Biochemist: The target's only tryptophan sits in a helix at the binding site. The protein is an acylphosphatase-like domain-containing protein from Bacteroidota, possibly just one domain of it, and the binder is an antibody Fv.

The target sequence is: MTTCSMITFHRATYDDGFGFACMQAAYKLGICGRMDYSPFQGVTILAEGEEDNLSAFIDWIIQHAGYINHFSNQQLNRQPFNYKEFDIYRHTA

The starting binder is: VH: EVQLVESGGGLVQPGGSLRLSCAASGFSDEFDKDHWVRQAPGKGLEWVARIMTYRSRTRYADSVKGRFTISADTSKNTAYLQMNSLRAEDTAVYYCSREALFGGRYLDVWGQGTLVTVSS VL: DIQMTQSPSSLSASVGDRVTITCRASQDIDDRLAWYQQKPGKAPKLLIYSADTLQSGVPSRFSGSRSGTDFTLTISSLQPEDFATYYCQQYDNFPYTFGQGTKVEIK

Computed backbone of the complex, before any changes:
């Protein structure tokens, strides 16, 4: 069953390869969606996939993000967004 | 290429226990998903259990829940099926199978099967 | 649990015939359906996944299609090596469930 989650958190750095590693983990688990990050709003990930794979992806984020603040995981009660891939979007402000 | 080899099948009395092994060779990653599927003689296929090796995430068919335990040893690239409280209806060829990479969820690699016979 | 109703349970056909096997899911499973071939004494072999995507190395005479919860495996020109039992399987939700199988015999 495909489920959707919104994951938010802040990291001190964004240039340590975490974004690329996150894309690789998403790819391995068949997770589609997007990561948006900005200096002030932090990281927002919209992710969709099979329930067990999505749960594993969220666990992976927690274990590999290093020091993070204000972590939130919200399962969305909606139909899937139908993303075809997992992409990263950087916002300057 | 991934190859799977089952072992551990045999004859066992009702109420007995048996442990099956599924040794994998070839490519492996942290999100490998191994399944057991069984086939009673002359019958169709029945899914039994799955493990995702990442943090040992498991699922079971209702017919085996509480009696069978699936596990994995990632250092040996091997999955196991511990079968307890065996019943005559558990008699089957047990196949291990690996789920497709990249979250595919379908079963693309199969072992040759190992026969379990539960009979007095 | 999702029931997979497969038909026919058996069929006989001649080499060169077009063969169709159908499978119906008891609920919407999107395209999360696979077809397997099993020859006597052998493990199942994946033919098709995602309802209509041919697995690598499978001959192009095999094809799959979907209409709602109805799924079809087609062999466009039956060959002697296609003598086997065919199973559909849903992988949308646990427990994974299989159809009861279709035995294809060559006349």
């Amino acid at each position: 069953m495909t489920t959707c989650s919104m994951i938010t958190f802040h990291r001190a750095t964004y240039d340590d390869g975490f974004g690329f590693a996150c894309m690789q983990a998403a790819y391995k688990l068949g997770i589609c969606g997007r990561m948006d990050y900005s200096p002030f709003q932090g990281v927002t990930i919209l992710a969709e996939g099979e329930e067990d794979n999505l749960s594993a992806f969220i666990d992976w984020i927690i274990q590999h993000a290093g020091y993070i603040n204000h972590f939130s995981n919200q399962q969305l009660n909606r139909q899937p967004f139908n993303y075809k891939e997992f992409d990263i979007y950087r916002h300057t402000a | 290429e991934v190859q799977l080899v089952e072992s551990g099948g045999g004859l066992v009395q009702p109420g007995g226990s048996l442990r099956l092994s599924c040794a994998a060779s070839g490519f492996s990653d942290e999100f490998d998903k191994d399944h057991w599927v069984r086939q009673a003689p002359g019958k169709g296929l029945e899914w039994v259990a799955r493990i995702m090796t990442y943090r040992s995430r498991t699922r079971y068919a209702d017919s085996v829940k509480g009696r069978f335990t699936i596990s994995a040893d990632t250092s040996k690239n091997t999955a196991y099926l511990q079968m307890n409280s065996l019943r005559a209806e558990d008699t089957a060829v047990y196949y291990c199978s690996r789920e497709a990479l990249f979250g595919g969820r379908y079963l693309d690699v199969w072992g040759q099967g190992t026969l379990v016979t539960v009979s007095s | 649990d999702i029931q997979m109703t497969q038909s026919p349970s058996s069929l006989s056909a001649s080499v060169g015939d077009r063969v169709t096997i159908t499978c119906r899911a008891s609920q919407d499973i999107d395209d999360r359906l696979a077809w397997y071939q099993q020859k006597p004494g052998k493990a199942p072999k994946l033919l098709i996944y995602s309802a209509d995507t041919l697995q690598s190395g499978v001959p192009s005479r095999f094809s799959g299609s979907r209409s709602g919860t109805d799924f079809t495996l087609t062999i466009s020109s039956l060959q002697p090596e296609d003598f086997a039992t065919y199973y559909c399987q849903q992988y949308d939700n646990f427990p994974y469930t299989f159809g009861q199988g279709t035995k294809v015999e060559i006349k």

Structural biologist: That tryptophan is W60. Every structure and binding effect here is inferred by computation, not observed. Numbering runs sequentially along each chain, with H: for heavy, L: for light and no prefix for the target.

The site includes a helical stretch with Y27, K28 and L29, and an acidic run through E50, D52 and D59. The starting design is our template, the best so far, against which each candidate is compared.

Biochemist: Is H:Y54R+H:G103H worth making?

Structural biologist: Probably not; binding is predicted to fall. In CDR-H2, H:Y54 lies against D59 and W60 and hydrogen-bonds to the W60 backbone, whereas arginine finds no lasting partner. In CDR-H3, histidine adds packing and a hydrogen bond with Y27, which glycine lacks. That gain may not repay the loss of the tyrosine ring.

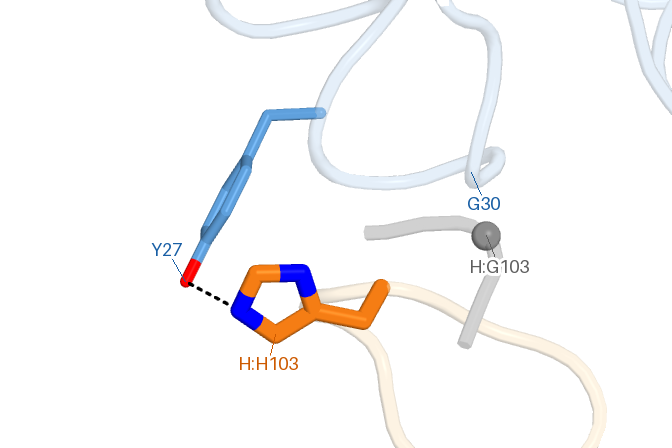
H:G103H near Y27 and G30, with the old binder overlaid on the new pose, the old side chain gray, the new one orange and target residues blue. Only one of the repeated predictions is pictured each time, with dashes for its possible hydrogen bonds; the description keeps to bonds found in a majority of the models.

Biochemist: Does H:R57L+H:R59L disrupt association with the target?

Structural biologist: Yes, the prediction is severe disruption. In CDR-H2, H:R57 forms a salt bridge with D59 and contacts S55 and A56, while H:R59 pairs with D52. Leucine offers no charge to these carboxylates. The binder adopts another pose, with the leucines against the target's Q41 and H91, suggesting that the arginines help anchor the original one.

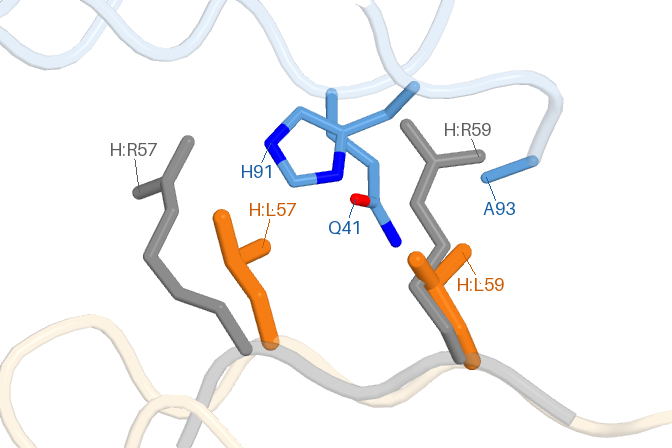
H:R57L+H:R59L with target residues Q41, H91 and A93, the old binder overlaid on the new pose.

Biochemist: Pick the word for H:K33L+H:F102Y binding: stronger or weaker?

Structural biologist: Weaker, as modelled. H:K33 in CDR-H1 hydrogen-bonds to N53, which leucine only grazes. At H:102 in CDR-H3, either ring rests on Y27. The missing hydrogen bond is a plausible cause, though the substitutions are not separated.

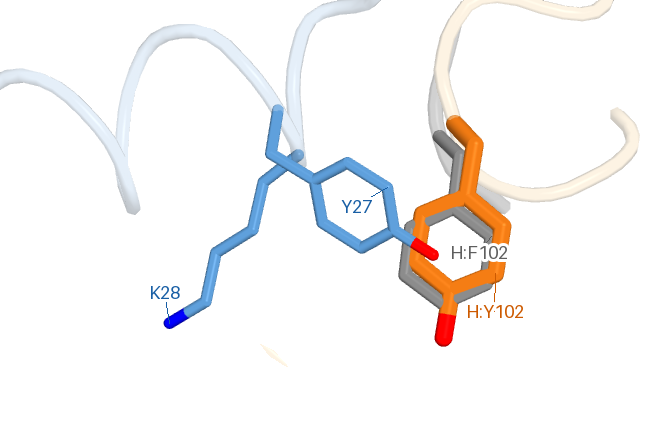
H:F102Y beside Y27 and K28.

Biochemist: Is H:R105E+L:D92E predicted to strengthen or weaken binding?

Structural biologist: Neither; predicted binding stays about the same, and the template stands. H:105 in CDR-H3 still packs against E50, although glutamate brings like charges together. L:92 in CDR-L3 keeps its backbone-to-backbone hydrogen bond with M1 and adds packing there. Either the effects offset each other or charge matters little at H:105.

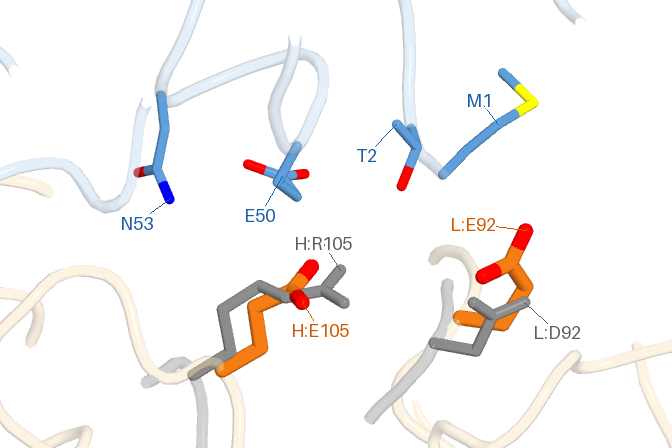
H:R105E+L:D92E with M1, T2, E50 and N53.

Biochemist: Should I expect H:E30R+H:F102M to keep, gain or lose binding?

Structural biologist: It is predicted to lose some. H:E30 in CDR-H1 forms a salt bridge with K28; arginine merely brushes W60 and H64, and H:D29 takes over the bridge. Methionine still contacts Y27, but without an aromatic face. H:Y54 also loses its hydrogen bond to W60, so several changes could contribute.

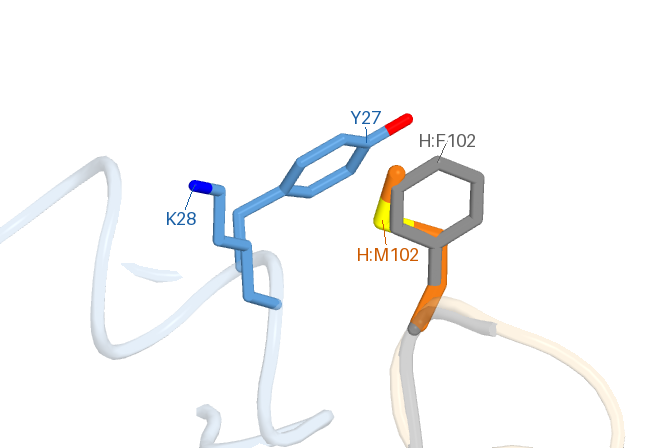
H:F102M beside Y27 and K28.

Biochemist: What about H:Y54S+H:F102Y? Worth it?

Structural biologist: Probably not; a large fall in binding is predicted, and no reliable pose emerges. Serine is presumably too small to cover D59 and W60 as tyrosine does. H:F102Y kept its Y27 contact in an earlier candidate, which points toward H:Y54S without proving it responsible.

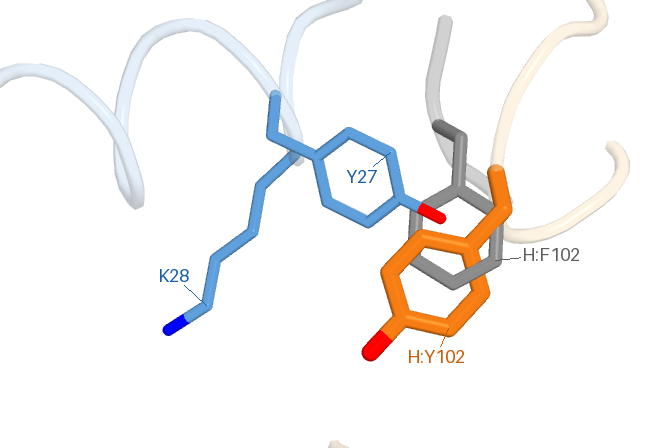
H:F102Y near Y27 and K28, with the variant overlaid on the template's pose.

Biochemist: Does H:R50H+H:M52Y+H:R57N disrupt association?

Structural biologist: Yes, badly in the prediction, with no trustworthy pose. In the template's CDR-H2, H:R50 pairs with D52, H:M52 rests on A56 and H:R57 pairs with D59. Removing two positive charges from this acidic surface probably hurts, and the bulkier tyrosine may too.

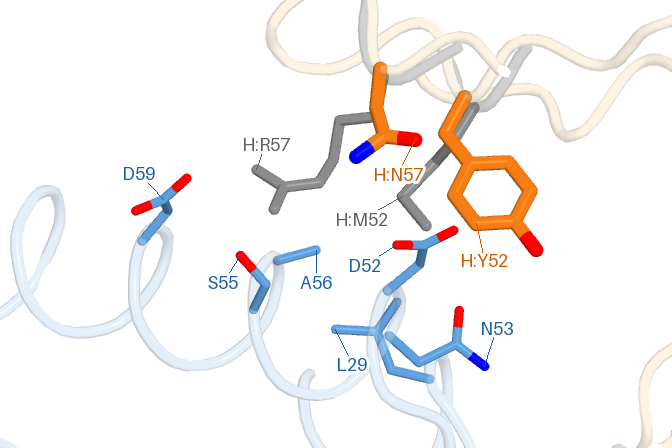
H:R57N and H:M52Y overlaid on the template's pose, with L29, D52, N53, S55, A56 and D59.

Biochemist: Stronger or weaker for H:E30D+H:Y54I+H:R59Y?

Structural biologist: Much weaker by prediction, and the pose is again unresolved. Aspartate shortens the reach toward K28, isoleucine removes the ring beside W60, and tyrosine cannot form the salt bridge with D52. I cannot divide the blame among them.

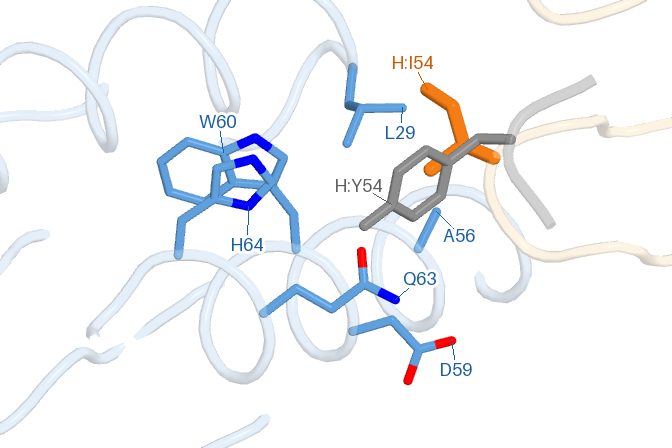
H:Y54I overlaid on the template's pose, with L29, A56, D59, W60, Q63 and H64.

Biochemist: Would H:M52L+H:G103L strengthen or weaken binding?

Structural biologist: Neither; little change is expected, so the template stays. H:52 shifts its packing from A56 to L29, and H:L103 settles against G30, which glycine hardly touches. H:R50 gains a salt bridge with E50, but the hydrogen bonds from H:K33 to N53 and H:Y54 to W60 disappear. It looks like an even trade.

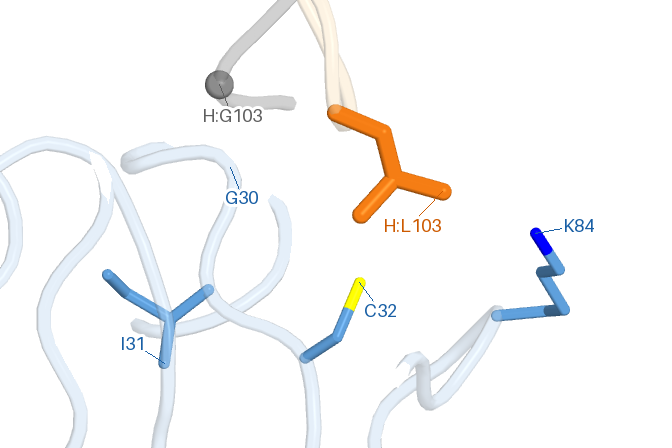
H:G103L with G30, I31, C32 and K84, the old binder overlaid on the new pose.

Biochemist: Is H:R55P+L:F94L likely to keep, gain or lose binding?

Structural biologist: A loss is predicted. In CDR-H2, proline packs against A56 and D59 but gives up arginine's salt bridge with D59. In CDR-L3, L:F94 skims D52, while leucine makes no stable contact. H:F31's packing and H:Y54's hydrogen bond at W60 also go, perhaps because proline constrains the loop.

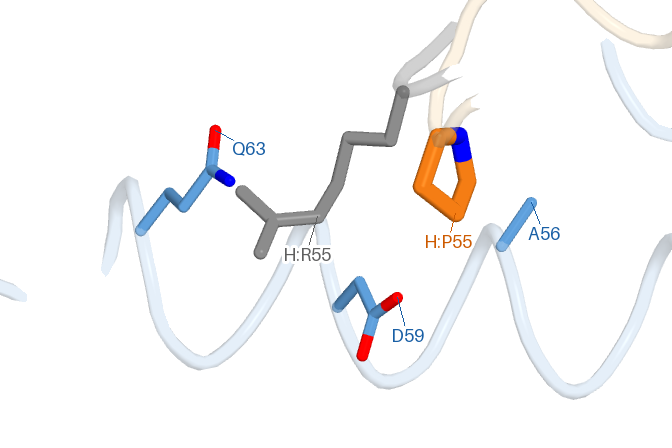
H:R55P beside A56, D59 and Q63.

Biochemist: Is H:R57K+H:R105T worth a try?

Structural biologist: Probably, yes. A gain in binding is predicted, and this becomes the template. Lysine preserves the D59 salt bridge, the S55 hydrogen bond and the A56 packing, and threonine still contacts E50. H:M52 gains contact with D52, while H:R55 loses its bridge to D59. Smaller side chains may fit more easily, but the contacts don't clearly explain the gain.

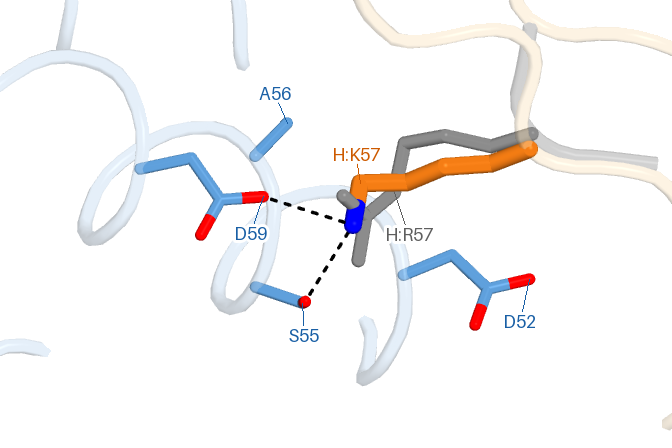
H:R57K with D52, S55, A56 and D59.

Biochemist: Does H:E30L+L:R32L disrupt association?

Structural biologist: Yes, a severe disruption is predicted, with no dependable pose. In this template H:E30 only grazes W60, and L:R32 in CDR-L1 hydrogen-bonds to T2. Leucine cannot make that bond, and both positions may prefer polar residues.

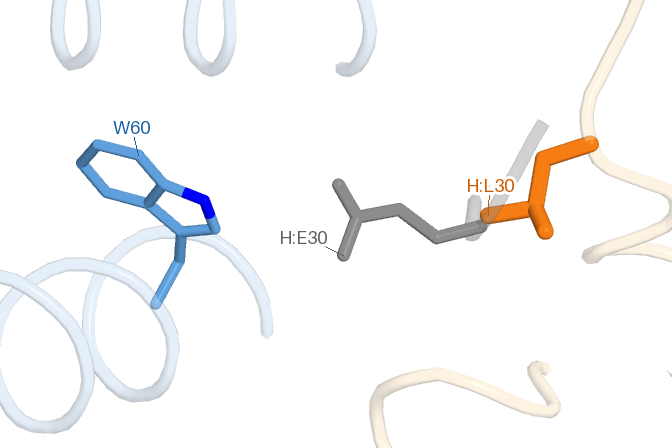
H:E30L near W60, with the variant overlaid on the template's pose.

Biochemist: Which word fits H:R55N+L:F94H, stronger or weaker?

Structural biologist: Stronger, as computed, so it becomes the template. H:R55 has only glancing contact with D59 and Q63 by now, whereas asparagine hydrogen-bonds to D59. Histidine hydrogen-bonds to E50 and D52, which phenylalanine scarcely touches. Polar donors seem to suit these carboxylates, even though H:Y54 loses its A56 packing and its hydrogen bond to W60.

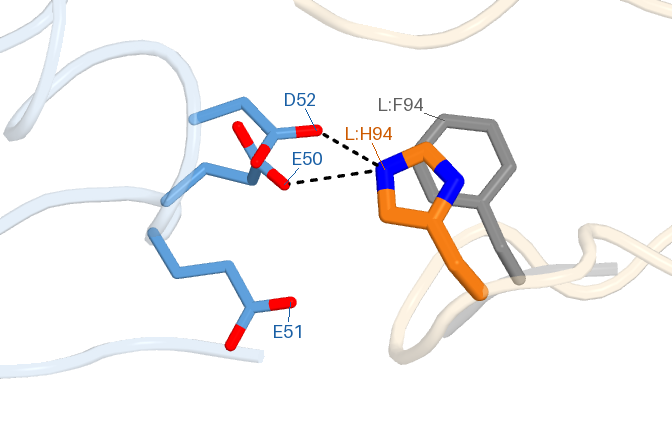
L:F94H beside E50, E51 and D52.

Biochemist: Is H:D34Y+H:M52F predicted to strengthen or weaken binding?

Structural biologist: Neither; predicted binding is about equal, and the template is unchanged. H:34 in CDR-H1 has no persistent target contact as either residue. Phenylalanine covers D52 as well as methionine's partner A56, and H:F102 gains packing on Y27. Possibly offsetting this, H:F31 leaves A25 and W60, and H:Y54 exchanges D59 for A56.

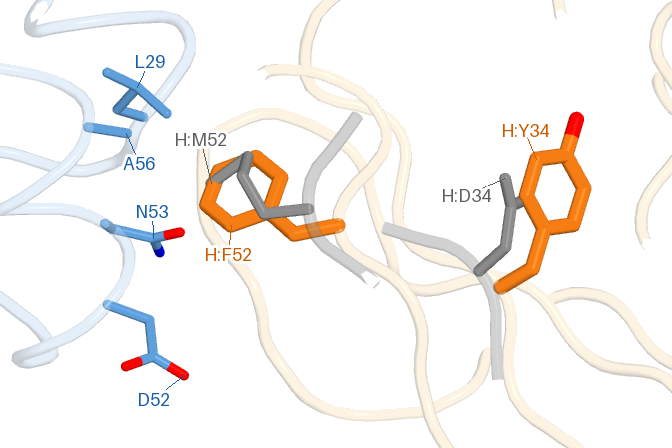
H:M52F and H:D34Y with L29, D52, N53 and A56.

Biochemist: And should H:D34Y+H:M52F+H:D108A keep, gain or lose binding?

Structural biologist: It is expected to gain, and all three substitutions enter the template. H:F52 again covers D52 and A56, and H:Y34 makes no steady contact. The comparison with the previous candidate singles out H:D108A, at least alongside those two. Neither residue at this CDR-H3 position holds a target contact, so the effect appears indirect, perhaps through loop shape or less negative charge near an acidic target.

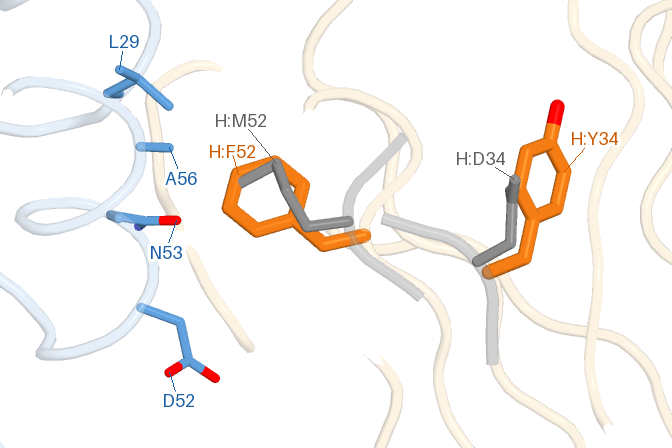
H:M52F and H:D34Y in the triple variant, with L29, D52, N53 and A56.

Biochemist: Which design comes out best overall?

Structural biologist: That one, carrying H:D34Y+H:M52F+H:R55N+H:R57K+H:R105T+H:D108A+L:F94H. It is predicted to bind far better than the start, with a confidently modelled interface.

Its sequence is: VH: EVQLVESGGGLVQPGGSLRLSCAASGFSDEFDKYHWVRQAPGKGLEWVARIFTYNSKTRYADSVKGRFTISADTSKNTAYLQMNSLRAEDTAVYYCSREALFGGTYLAVWGQGTLVTVSS VL: DIQMTQSPSSLSASVGDRVTITCRASQDIDDRLAWYQQKPGKAPKLLIYSADTLQSGVPSRFSGSRSGTDFTLTISSLQPEDFATYYCQQYDNHPYTFGQGTKVEIK

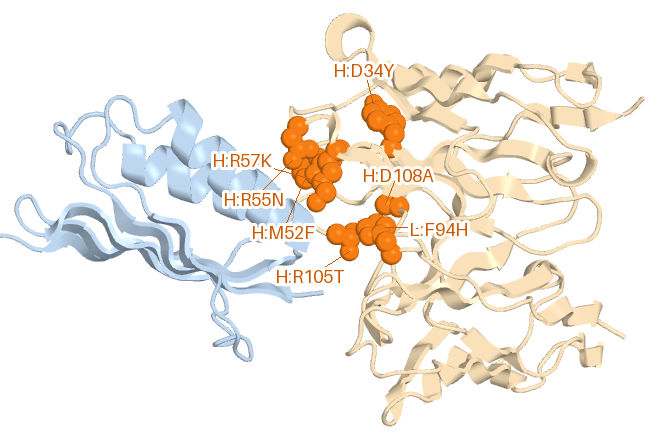
The whole final complex, with the target pale blue, the binder pale orange and side chains that differ from the start as orange spheres.

Biochemist: So what does this target want from a binder?

Structural biologist: The predictions favor positive side chains at H:50, H:57 and H:59, which all form salt bridges with D52 in the final model. They favor aromatic packing alongside: H:F31 on K28 and L29, H:F52 on D52 and A56, H:Y54 on A56 and W60, and H:F102 on Y27.

Hydrogen bonds join H:K33 to N53 and H:Y54 to Q63, and the backbones of H:G103 and L:D92 engage K28 and M1. Threonine suffices against E50 at H:105, and alanine is preferred over aspartate at H:108. Polar residues at H:55 and L:94 help as a pair, although their hydrogen bonds are not evident in the final model.

The predictions argue against stripping positive charges from around D52, replacing H:Y54 with a nonaromatic residue, or putting leucine at polar positions such as H:K33 and L:R32. Those warnings all come from combined substitutions, so each individual position's share remains uncertain.